# Fitting a minibinder to a Lactobacillus bacteriocin immunity protein

How does a binder cover nonpolar side chains without stranding the charges beside them? That is the problem posed by this Lactobacillus bacteriocin immunity protein, whose largely helical site mixes leucines and aromatic rings with acidic and basic residues. The starting design, an 84-residue minibinder, meets it mainly with helices 1 and 3.

Target sequence: MDIKDVVDQVKEIKEEQSDPEVAHLLEDNLYEQVLNMIASSKCSDPKSFAKEALKTKDILFRRWYA

Starting binder: QSSRRLRRRRRRRRAKKHLSISKQILKEFIKKGKAEKAAKKALKEVKKLEKKVDKADDKEIDEIWYNLRQALLEVLYEVLEEFS

The two are predicted to dock like this:
């Protein structure tokens, strides 16, 4: 996974905005993947990866169904 | 209905897997001293959520997913702060 992959995943989550269950799943997977790369020291630029992944917070969809 | 029951079992299984993986990731953050304050707080939350997941109903499963997300967001924000 490189930074372009993170950018593409954020775009996919936005494209799935009308299907919150799918968008939520994609977001959860992205956070897990990015955090794992940072934890494993496999990420050359942790700040850039975290900054990009956090852009999903600006995408409006319901993340809780209760 | 069977589809609602199936969706609940899938969401529980997925939550259990995500919690287990997140716990391992957070332990590595702490071991390496990365985002340690947020990672320690998140690890405590993940362990608490793990205790609830096996008997959680649909609302509680949603709350588990929400709380897990919030915990991981805190770690991501601390990464931004530390690696600035």
């Amino acid at each position: 996974m490189d930074i372009k992959d993170v950018v593409d995943q954020v775009k996919e989550i936005k494209e799935e905005q009308s299907d919150p269950e799918v968008a939520h799943l994609l977001e959860d997977n992205l956070y897990e993947q990015v955090l794992n790369m940072i934890a494993s020291s496999k990420c050359s630029d942790p700040k850039s990866f975290a900054k990009e992944a956090l852009k999903t917070k600006d995408i409006l969809f319901r993340r809780w169904y209760a | 209905q069977s589809s609602r029951r199936l969706r609940r079992r899938r969401r529980r299984r997925r939550a259990k897997k995500h919690l287990s993986i997140s716990k391992q990731i957070l332990k590595e953050f702490i071991k390496k001293g990365k985002a340690e304050k947020a990672a320690k707080k998140a690890l405590k939350e993940v362990k608490k959520l793990e205790k609830k997941v096996d008997k959680a109903d649909d609302k509680e499963i949603d709350e588990i997913w929400y709380n897990l997300r919030q915990a991981l967001l805190e770690v991501l924000y601390e990464v931004l702060e530390e690696f600035s």

Every structure and every change in binding here is computed, not measured. All swaps are in the binder, and each mutant is made from the running best and compared with it.

## The two contact helices

The binder's Trp65 lies against the target's His24 and Asp28. Briefly: p.Trp65Ser and predicted binding?

Prediction: Improves it. Ser65 makes no lasting contact, but the binder's Tyr66 now reaches the target's Arg63 and Trp64. The binder's Arg69 gains a salt bridge to target Asp28 and no longer sits close to the like-charged target Arg63. Removing the bulky ring probably lets these neighbours settle, outweighing a hydrogen bond lost from binder His18. This mutant becomes the running best.

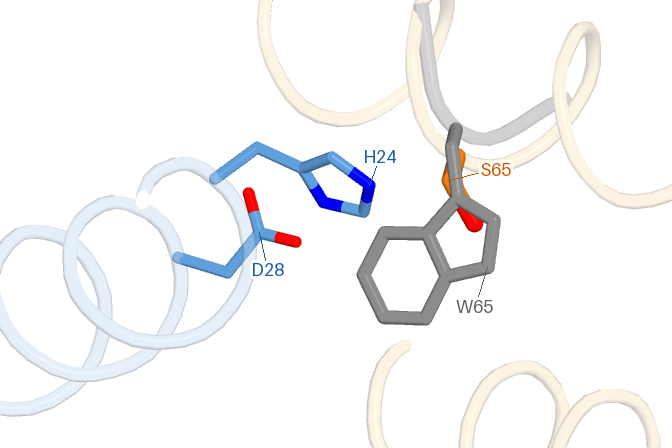
The p.Trp65Ser swap beside target His24 and Asp28, with the old side chain gray, the new one orange and target residues blue. Throughout, dashed lines are the polar contacts of just the one model drawn; the description keeps to bonds found in a majority of the models.

The binder's Leu73 touches the target's Tyr31 and Lys57, while its Leu76 nestles among target Tyr31, Leu35, Ala50 and Leu54. Relative to the running best, is p.Leu73Ile with p.Leu76Lys predicted to bind more tightly or more loosely?

Prediction: Far more loosely. The binder shifts, Ile73 only grazes target His24, and Lys76 forms salt bridges with target Asp28 and Glu32, leaving Ala50 and Leu54 behind. A charge in a nonpolar hollow is the likely trouble, though neither swap is tested alone.

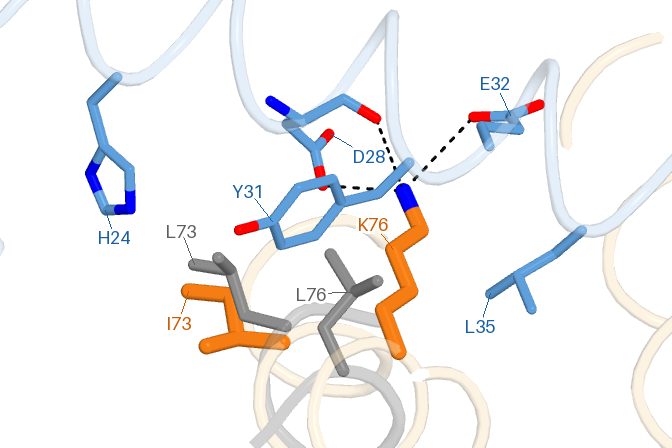
The p.Leu76Lys and p.Leu73Ile swaps near target His24, Asp28, Tyr31, Glu32 and Leu35, with the old binder overlaid on the new pose.

On helix 1, Arg7 forms a salt bridge with the target's Glu21, and Phe29 covers the target's Leu35, Ile38 and Ala39. Evaluate the effect of p.Arg7Lys with p.Phe29Ile on modelled affinity.

Prediction: Affinity decreases. Lys7 hardly reaches Glu21, Ile29 loses Ile38, and the binder's Lys32 and Lys34 lose their hydrogen bonds to target Ser41. Both new side chains are shorter, and either could be responsible.

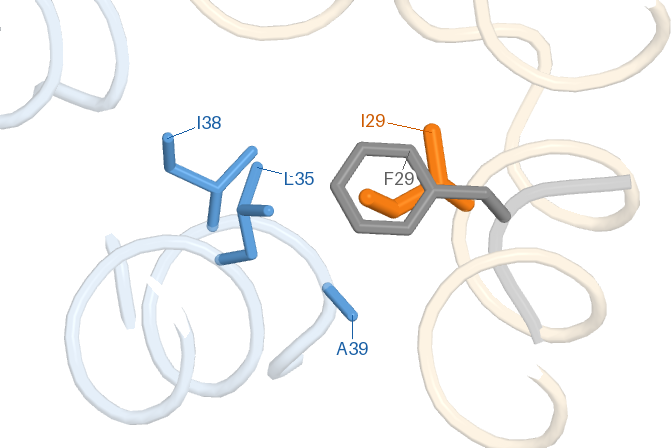
The p.Phe29Ile swap beside target Leu35, Ile38 and Ala39.

## From Pro46 to the target's tail

The binder's Phe83 rests on the target's Pro46 and Lys47. Does p.Phe83Tyr cost us anything in predicted binding?

Prediction: No cost; binding holds. Tyr83 keeps the same partners, suggesting that the ring does the work and the hydroxyl is simply tolerated. Without a gain, the running best stands.

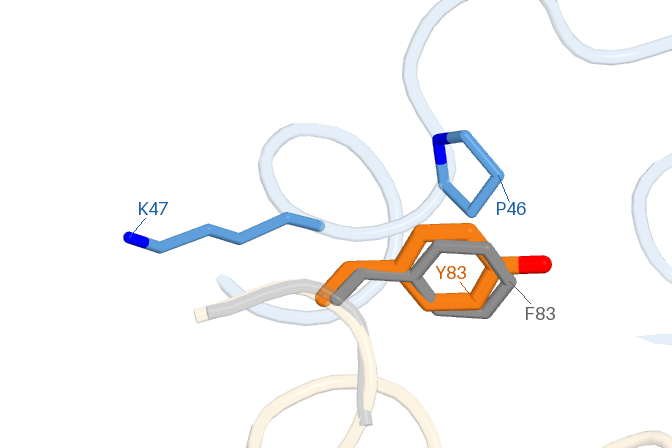
The p.Phe83Tyr swap beside target Pro46 and Lys47.

The binder's Ile21 touches target Glu32, and its Leu72 touches target Leu35. Briefly: p.Ile21Asp with p.Leu72Met, and predicted binding?

Prediction: No appreciable effect. Met72 preserves the nonpolar contact. Asp21 puts a negative charge near Glu32 with no evident net penalty, perhaps because water screens it. Neither swap is kept.

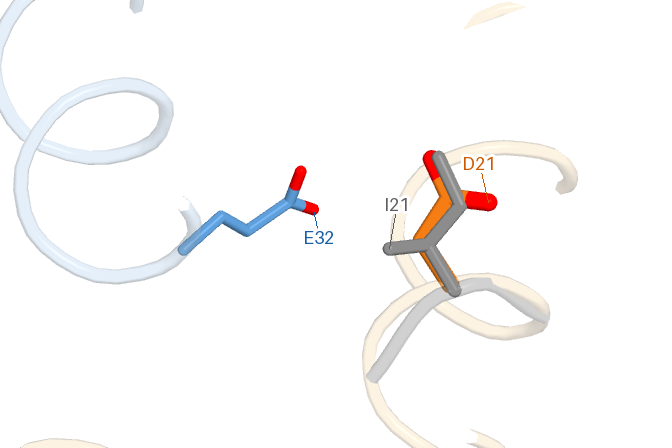
The p.Ile21Asp swap beside target Glu32.

The binder's Lys59 touches the target's terminal Ala66. Is the p.Lys59Arg mutant predicted to be a tighter or a looser binder than the running best?

Prediction: Neither; affinity is about the same. Arg59 finds no steady partner, so the original contact probably contributes little. Lysine stays.

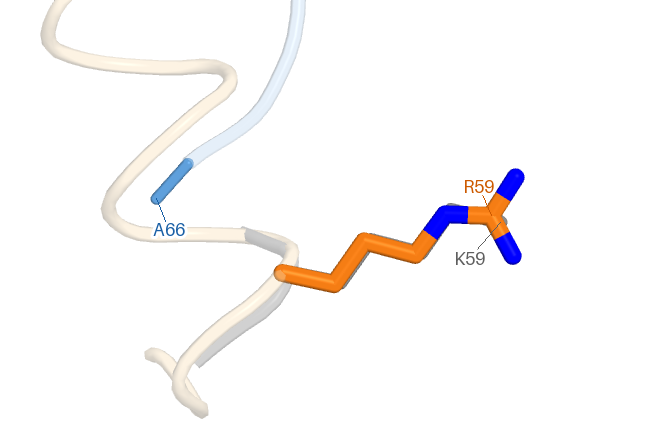
The p.Lys59Arg swap near target Ala66.

The binder's Arg69 forms salt bridges with the target's Glu27 and Asp28, hydrogen-bonds to its His24 and touches its Tyr31. Binder Phe83 still rests on target Pro46 and Lys47. Evaluate the effect of p.Arg69Trp with p.Phe83Tyr on modelled affinity.

Prediction: Affinity increases. Trp69 hydrogen-bonds to Glu27 and spreads across the target's Tyr31, Lys57 and Arg63, while Tyr83 keeps the old contacts. Since p.Phe83Tyr alone is neutral, tryptophan probably supplies the gain, its broad ring and polar NH suiting this mixed surface better than the salt bridges do. Both swaps enter the running best.

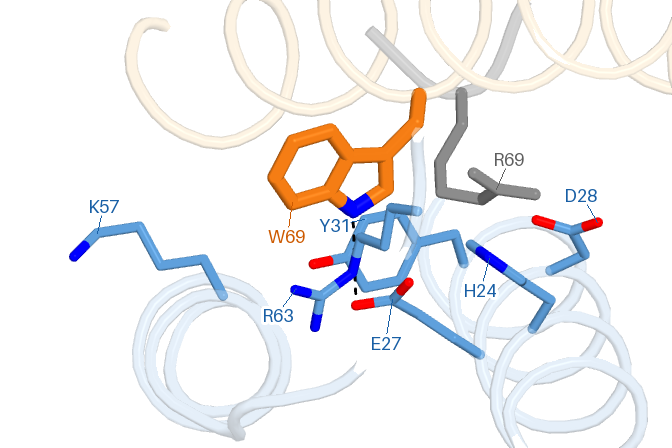
The p.Arg69Trp swap among target His24, Glu27, Asp28, Tyr31, Lys57 and Arg63.

The binder now has Tyr83 against the target's Pro46 and Lys47. Does p.Tyr83Glu cost us anything in predicted binding?

Prediction: Yes, a great deal. Glu83 only brushes Pro46 and forms no salt bridge with Lys47, while binder Leu80 loses target Ala50 and Leu54. The ring apparently holds this end of helix 3 down in a way that a carboxylate cannot.

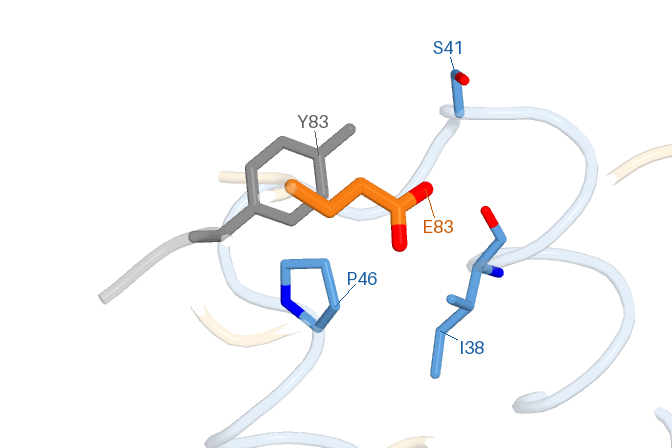
The p.Tyr83Glu swap near target Ile38, Ser41 and Pro46, with the old binder overlaid on the new pose.

## Around the target's Leu35 and Arg63

The binder's Phe29 spans target Leu35, Ile38 and Ala39. Briefly: p.Phe29Leu and predicted binding?

Prediction: Impairs it severely. Of those partners Leu29 retains only Ala39, and further along helix 1, His18 loses target Glu32. Being nonpolar seems insufficient here without the reach of the ring.

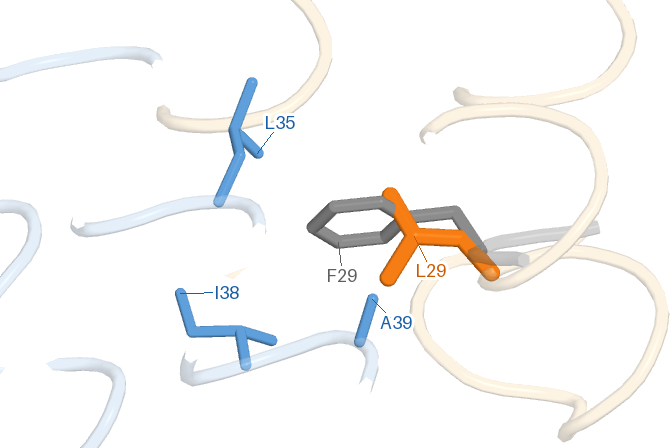
The p.Phe29Leu swap beside target Leu35, Ile38 and Ala39.

The binder's Ile25 sits against the target's Glu32, Leu35 and Asn36. Relative to the running best, is p.Ile25Lys predicted to bind more tightly or more loosely?

Prediction: Much more loosely. Lys25 still touches Leu35 and hydrogen-bonds to Asn36, but does not pair with Glu32. The binder's Val75 and Leu76 also lose Leu35, suggesting that lysine disturbs the nonpolar cluster that both helices build around it.

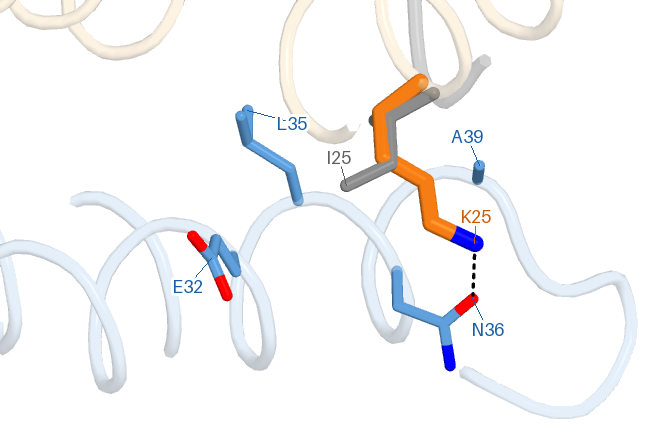
The p.Ile25Lys swap beside target Glu32, Leu35, Asn36 and Ala39.

In the running best, Lys59 touches the target's Tyr65, and Tyr66 lies on the target's Arg63 and Trp64. Evaluate the effect of p.Lys59Met with p.Tyr66Pro on modelled affinity.

Prediction: Affinity decreases sharply. The binder adopts a different pose, in which Met59 has no steady partner and Pro66 meets target Arg63, Trp64 and Tyr65, its backbone hydrogen-bonding to target His24. Proline tends to distort a helix and is the likelier culprit, but the two swaps are not separated.

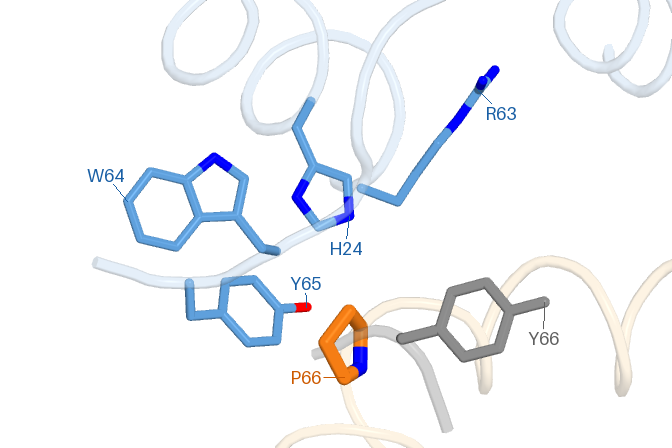
The p.Tyr66Pro swap near target His24, Arg63, Trp64 and Tyr65.

Return to binder Phe29, over target Leu35, Ile38 and Ala39. Does p.Phe29Tyr cost us anything in predicted binding?

Prediction: Yes, the loss is large. Tyr29 keeps those partners and even adds a hydrogen bond to the backbone of Leu35, so the contacts do not explain the result. Possibly the hydroxyl is costly to bury or crowds a close fit.

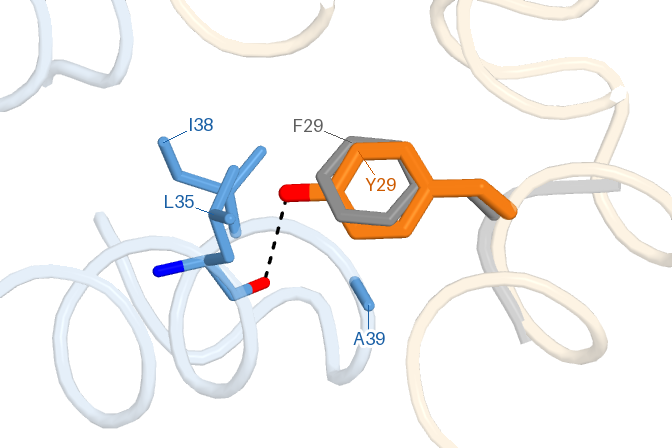
The p.Phe29Tyr swap beside target Leu35, Ile38 and Ala39.

The binder's Trp69 hydrogen-bonds to target Glu27 and covers target Tyr31, Lys57 and Arg63. Briefly: p.Trp69Met and predicted binding?

Prediction: Impairs it. Met69 keeps Tyr31 but otherwise trades these partners for target Asp28, Glu32 and Leu35, and binder Leu80 loses target Ala50 and Leu54. Methionine has neither the flat face nor the hydrogen-bond donor that probably secure tryptophan here.

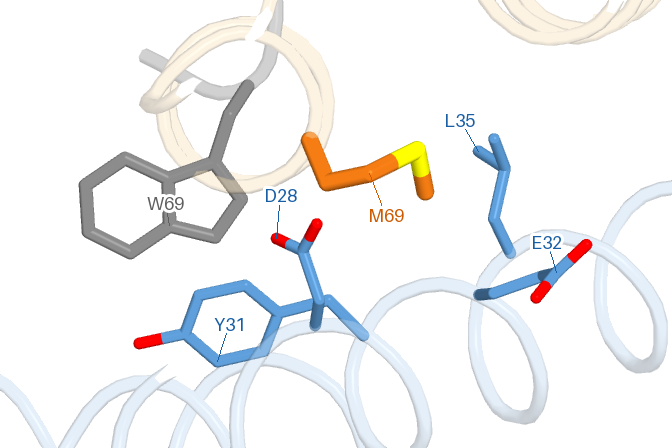
The p.Trp69Met swap near target Asp28, Tyr31, Glu32 and Leu35, with the old binder overlaid on the new pose.

Binder Ile21 touches target Glu32, and binder Phe29 covers target Leu35, Ile38 and Ala39. Is p.Ile21Leu with p.Phe29Tyr predicted to be a tighter or a looser binder than the running best?

Prediction: Far looser. The binder slides, Leu21 moves to target Asn36, and Tyr29 has no lasting contact. Because p.Phe29Tyr alone already brings a large predicted loss, this says little about Leu21, except that it offers no rescue.

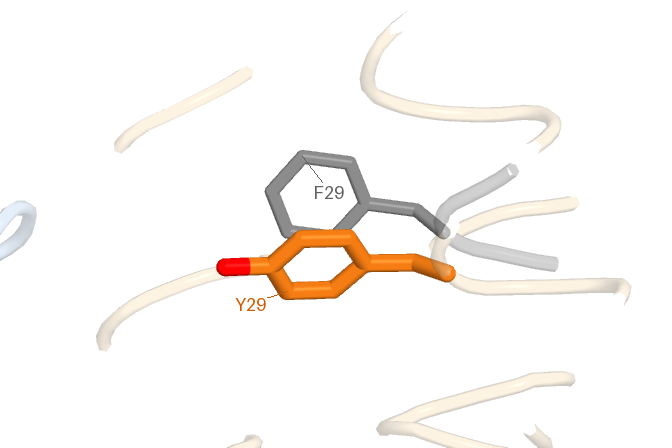
The p.Phe29Tyr swap, with the old binder overlaid on the new pose and no target residue near enough to draw.

## Along helix 3 and across to Glu32

The binder's Gln70 has no steady contact with the target. Evaluate the effect of p.Gln70Leu on modelled affinity.

Prediction: No discernible effect. Leu70 makes no lasting contact either, so the added nonpolar surface presumably has nothing to cover. Glutamine stays.

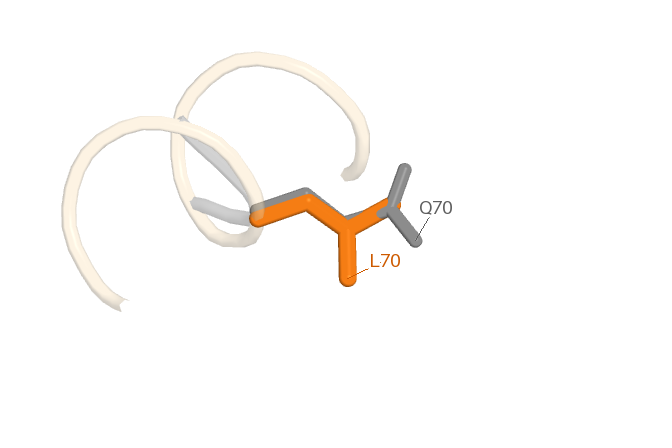
The p.Gln70Leu swap, with no target residue near enough to draw.

Binder Ile21 meets target Glu32, and binder Tyr83 meets target Pro46 and Lys47. Does p.Ile21Tyr with p.Tyr83Trp cost us anything in predicted binding?

Prediction: Yes, binding weakens. Both larger rings keep the old partners, and Tyr21 adds target Asn36. The contacts offer no explanation, and the loss cannot be assigned to either swap.

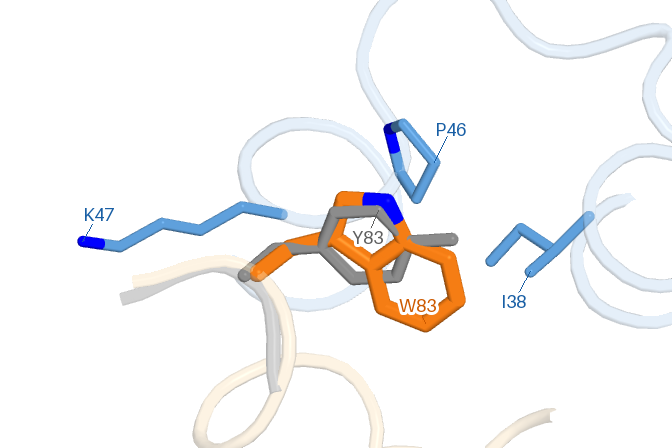
The p.Tyr83Trp swap near target Ile38, Pro46 and Lys47.

The binder's Tyr66 lies against the target's Arg63 and Trp64. Briefly: p.Tyr66Phe and predicted binding?

Prediction: Essentially no effect. Phe66 meets the same residues, so the hydroxyl appears dispensable. The running best is unchanged.

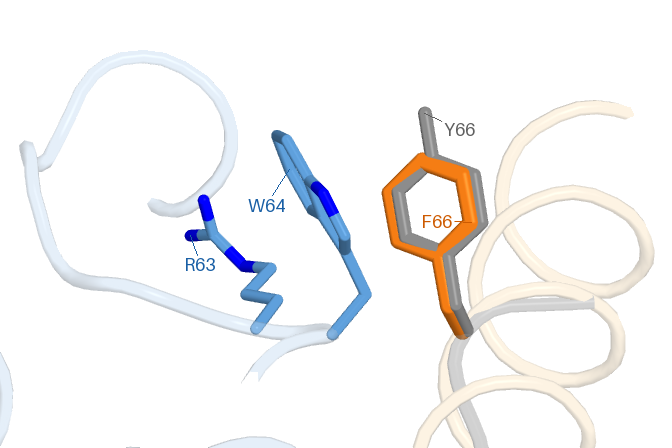
The p.Tyr66Phe swap beside target Arg63 and Trp64.

Binder Asp62 touches target Tyr65, and binder Tyr77 touches target Leu54 and Lys57. Relative to the running best, is p.Asp62Asn with p.Tyr77Phe predicted to bind more tightly or more loosely?

Prediction: Neither; affinity roughly matches. Asn62 only skims the target's Arg63 and Ala66, while Phe77 keeps the old partners. Neither the charge nor the hydroxyl seems essential, and the swaps are not kept.

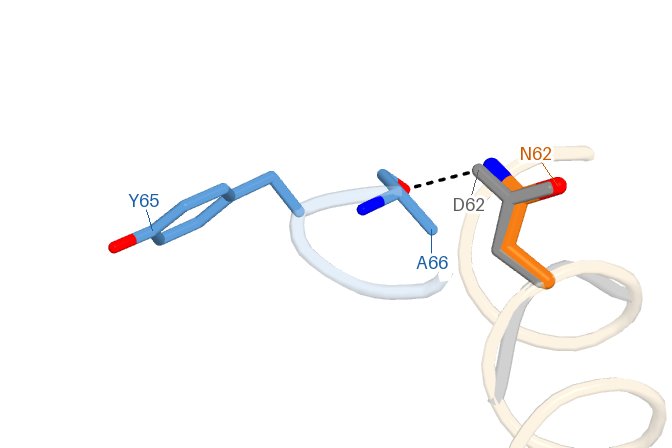
The p.Asp62Asn swap near target Tyr65 and Ala66.

## The whole interface

The best design carries p.Trp65Ser, p.Arg69Trp and p.Phe83Tyr. It is predicted to bind better than the starting design, and its interface is modelled with confidence.

Final binder: QSSRRLRRRRRRRRAKKHLSISKQILKEFIKKGKAEKAAKKALKEVKKLEKKVDKADDKEIDEISYNLWQALLEVLYEVLEEYS

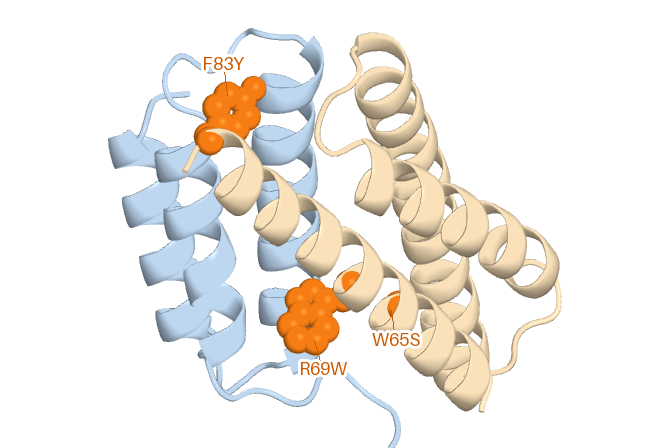
The final complex, with the target pale blue, the binder pale orange and side chains that differ from the start shown as orange spheres.

The predictions favor a nonpolar centre over the target's Tyr31, Leu35, Ile38, Ala50 and Leu54. On helix 1 they favor isoleucine at binder position 25 and phenylalanine at 29, where neither a smaller side chain nor tyrosine substitutes. On helix 3, Leu72, Leu73, Val75, Leu76, Val79 and Leu80 complete the centre, although none is tested alone.

Around it, the predictions favor tryptophan at binder position 69, covering the target's Tyr31 and hydrogen-bonding to its Glu27, and a small serine in place of tryptophan at 65. Position 83 suits phenylalanine or tyrosine against target Pro46 and Lys47. Either ring also serves at binder position 66 and apparently at 77, while 59, 62 and 70 accept the changes seen in the neutral mutants without benefit.

The predictions disfavor lysine at binder position 25 and glutamate at 83, even with an opposite charge nearby on the target. On evidence from paired swaps, they also argue against lysine at 76 and proline at 66. Throughout, they favor well-fitted rings and nonpolar side chains over a hydrogen bond or salt bridge gained at the expense of that fit.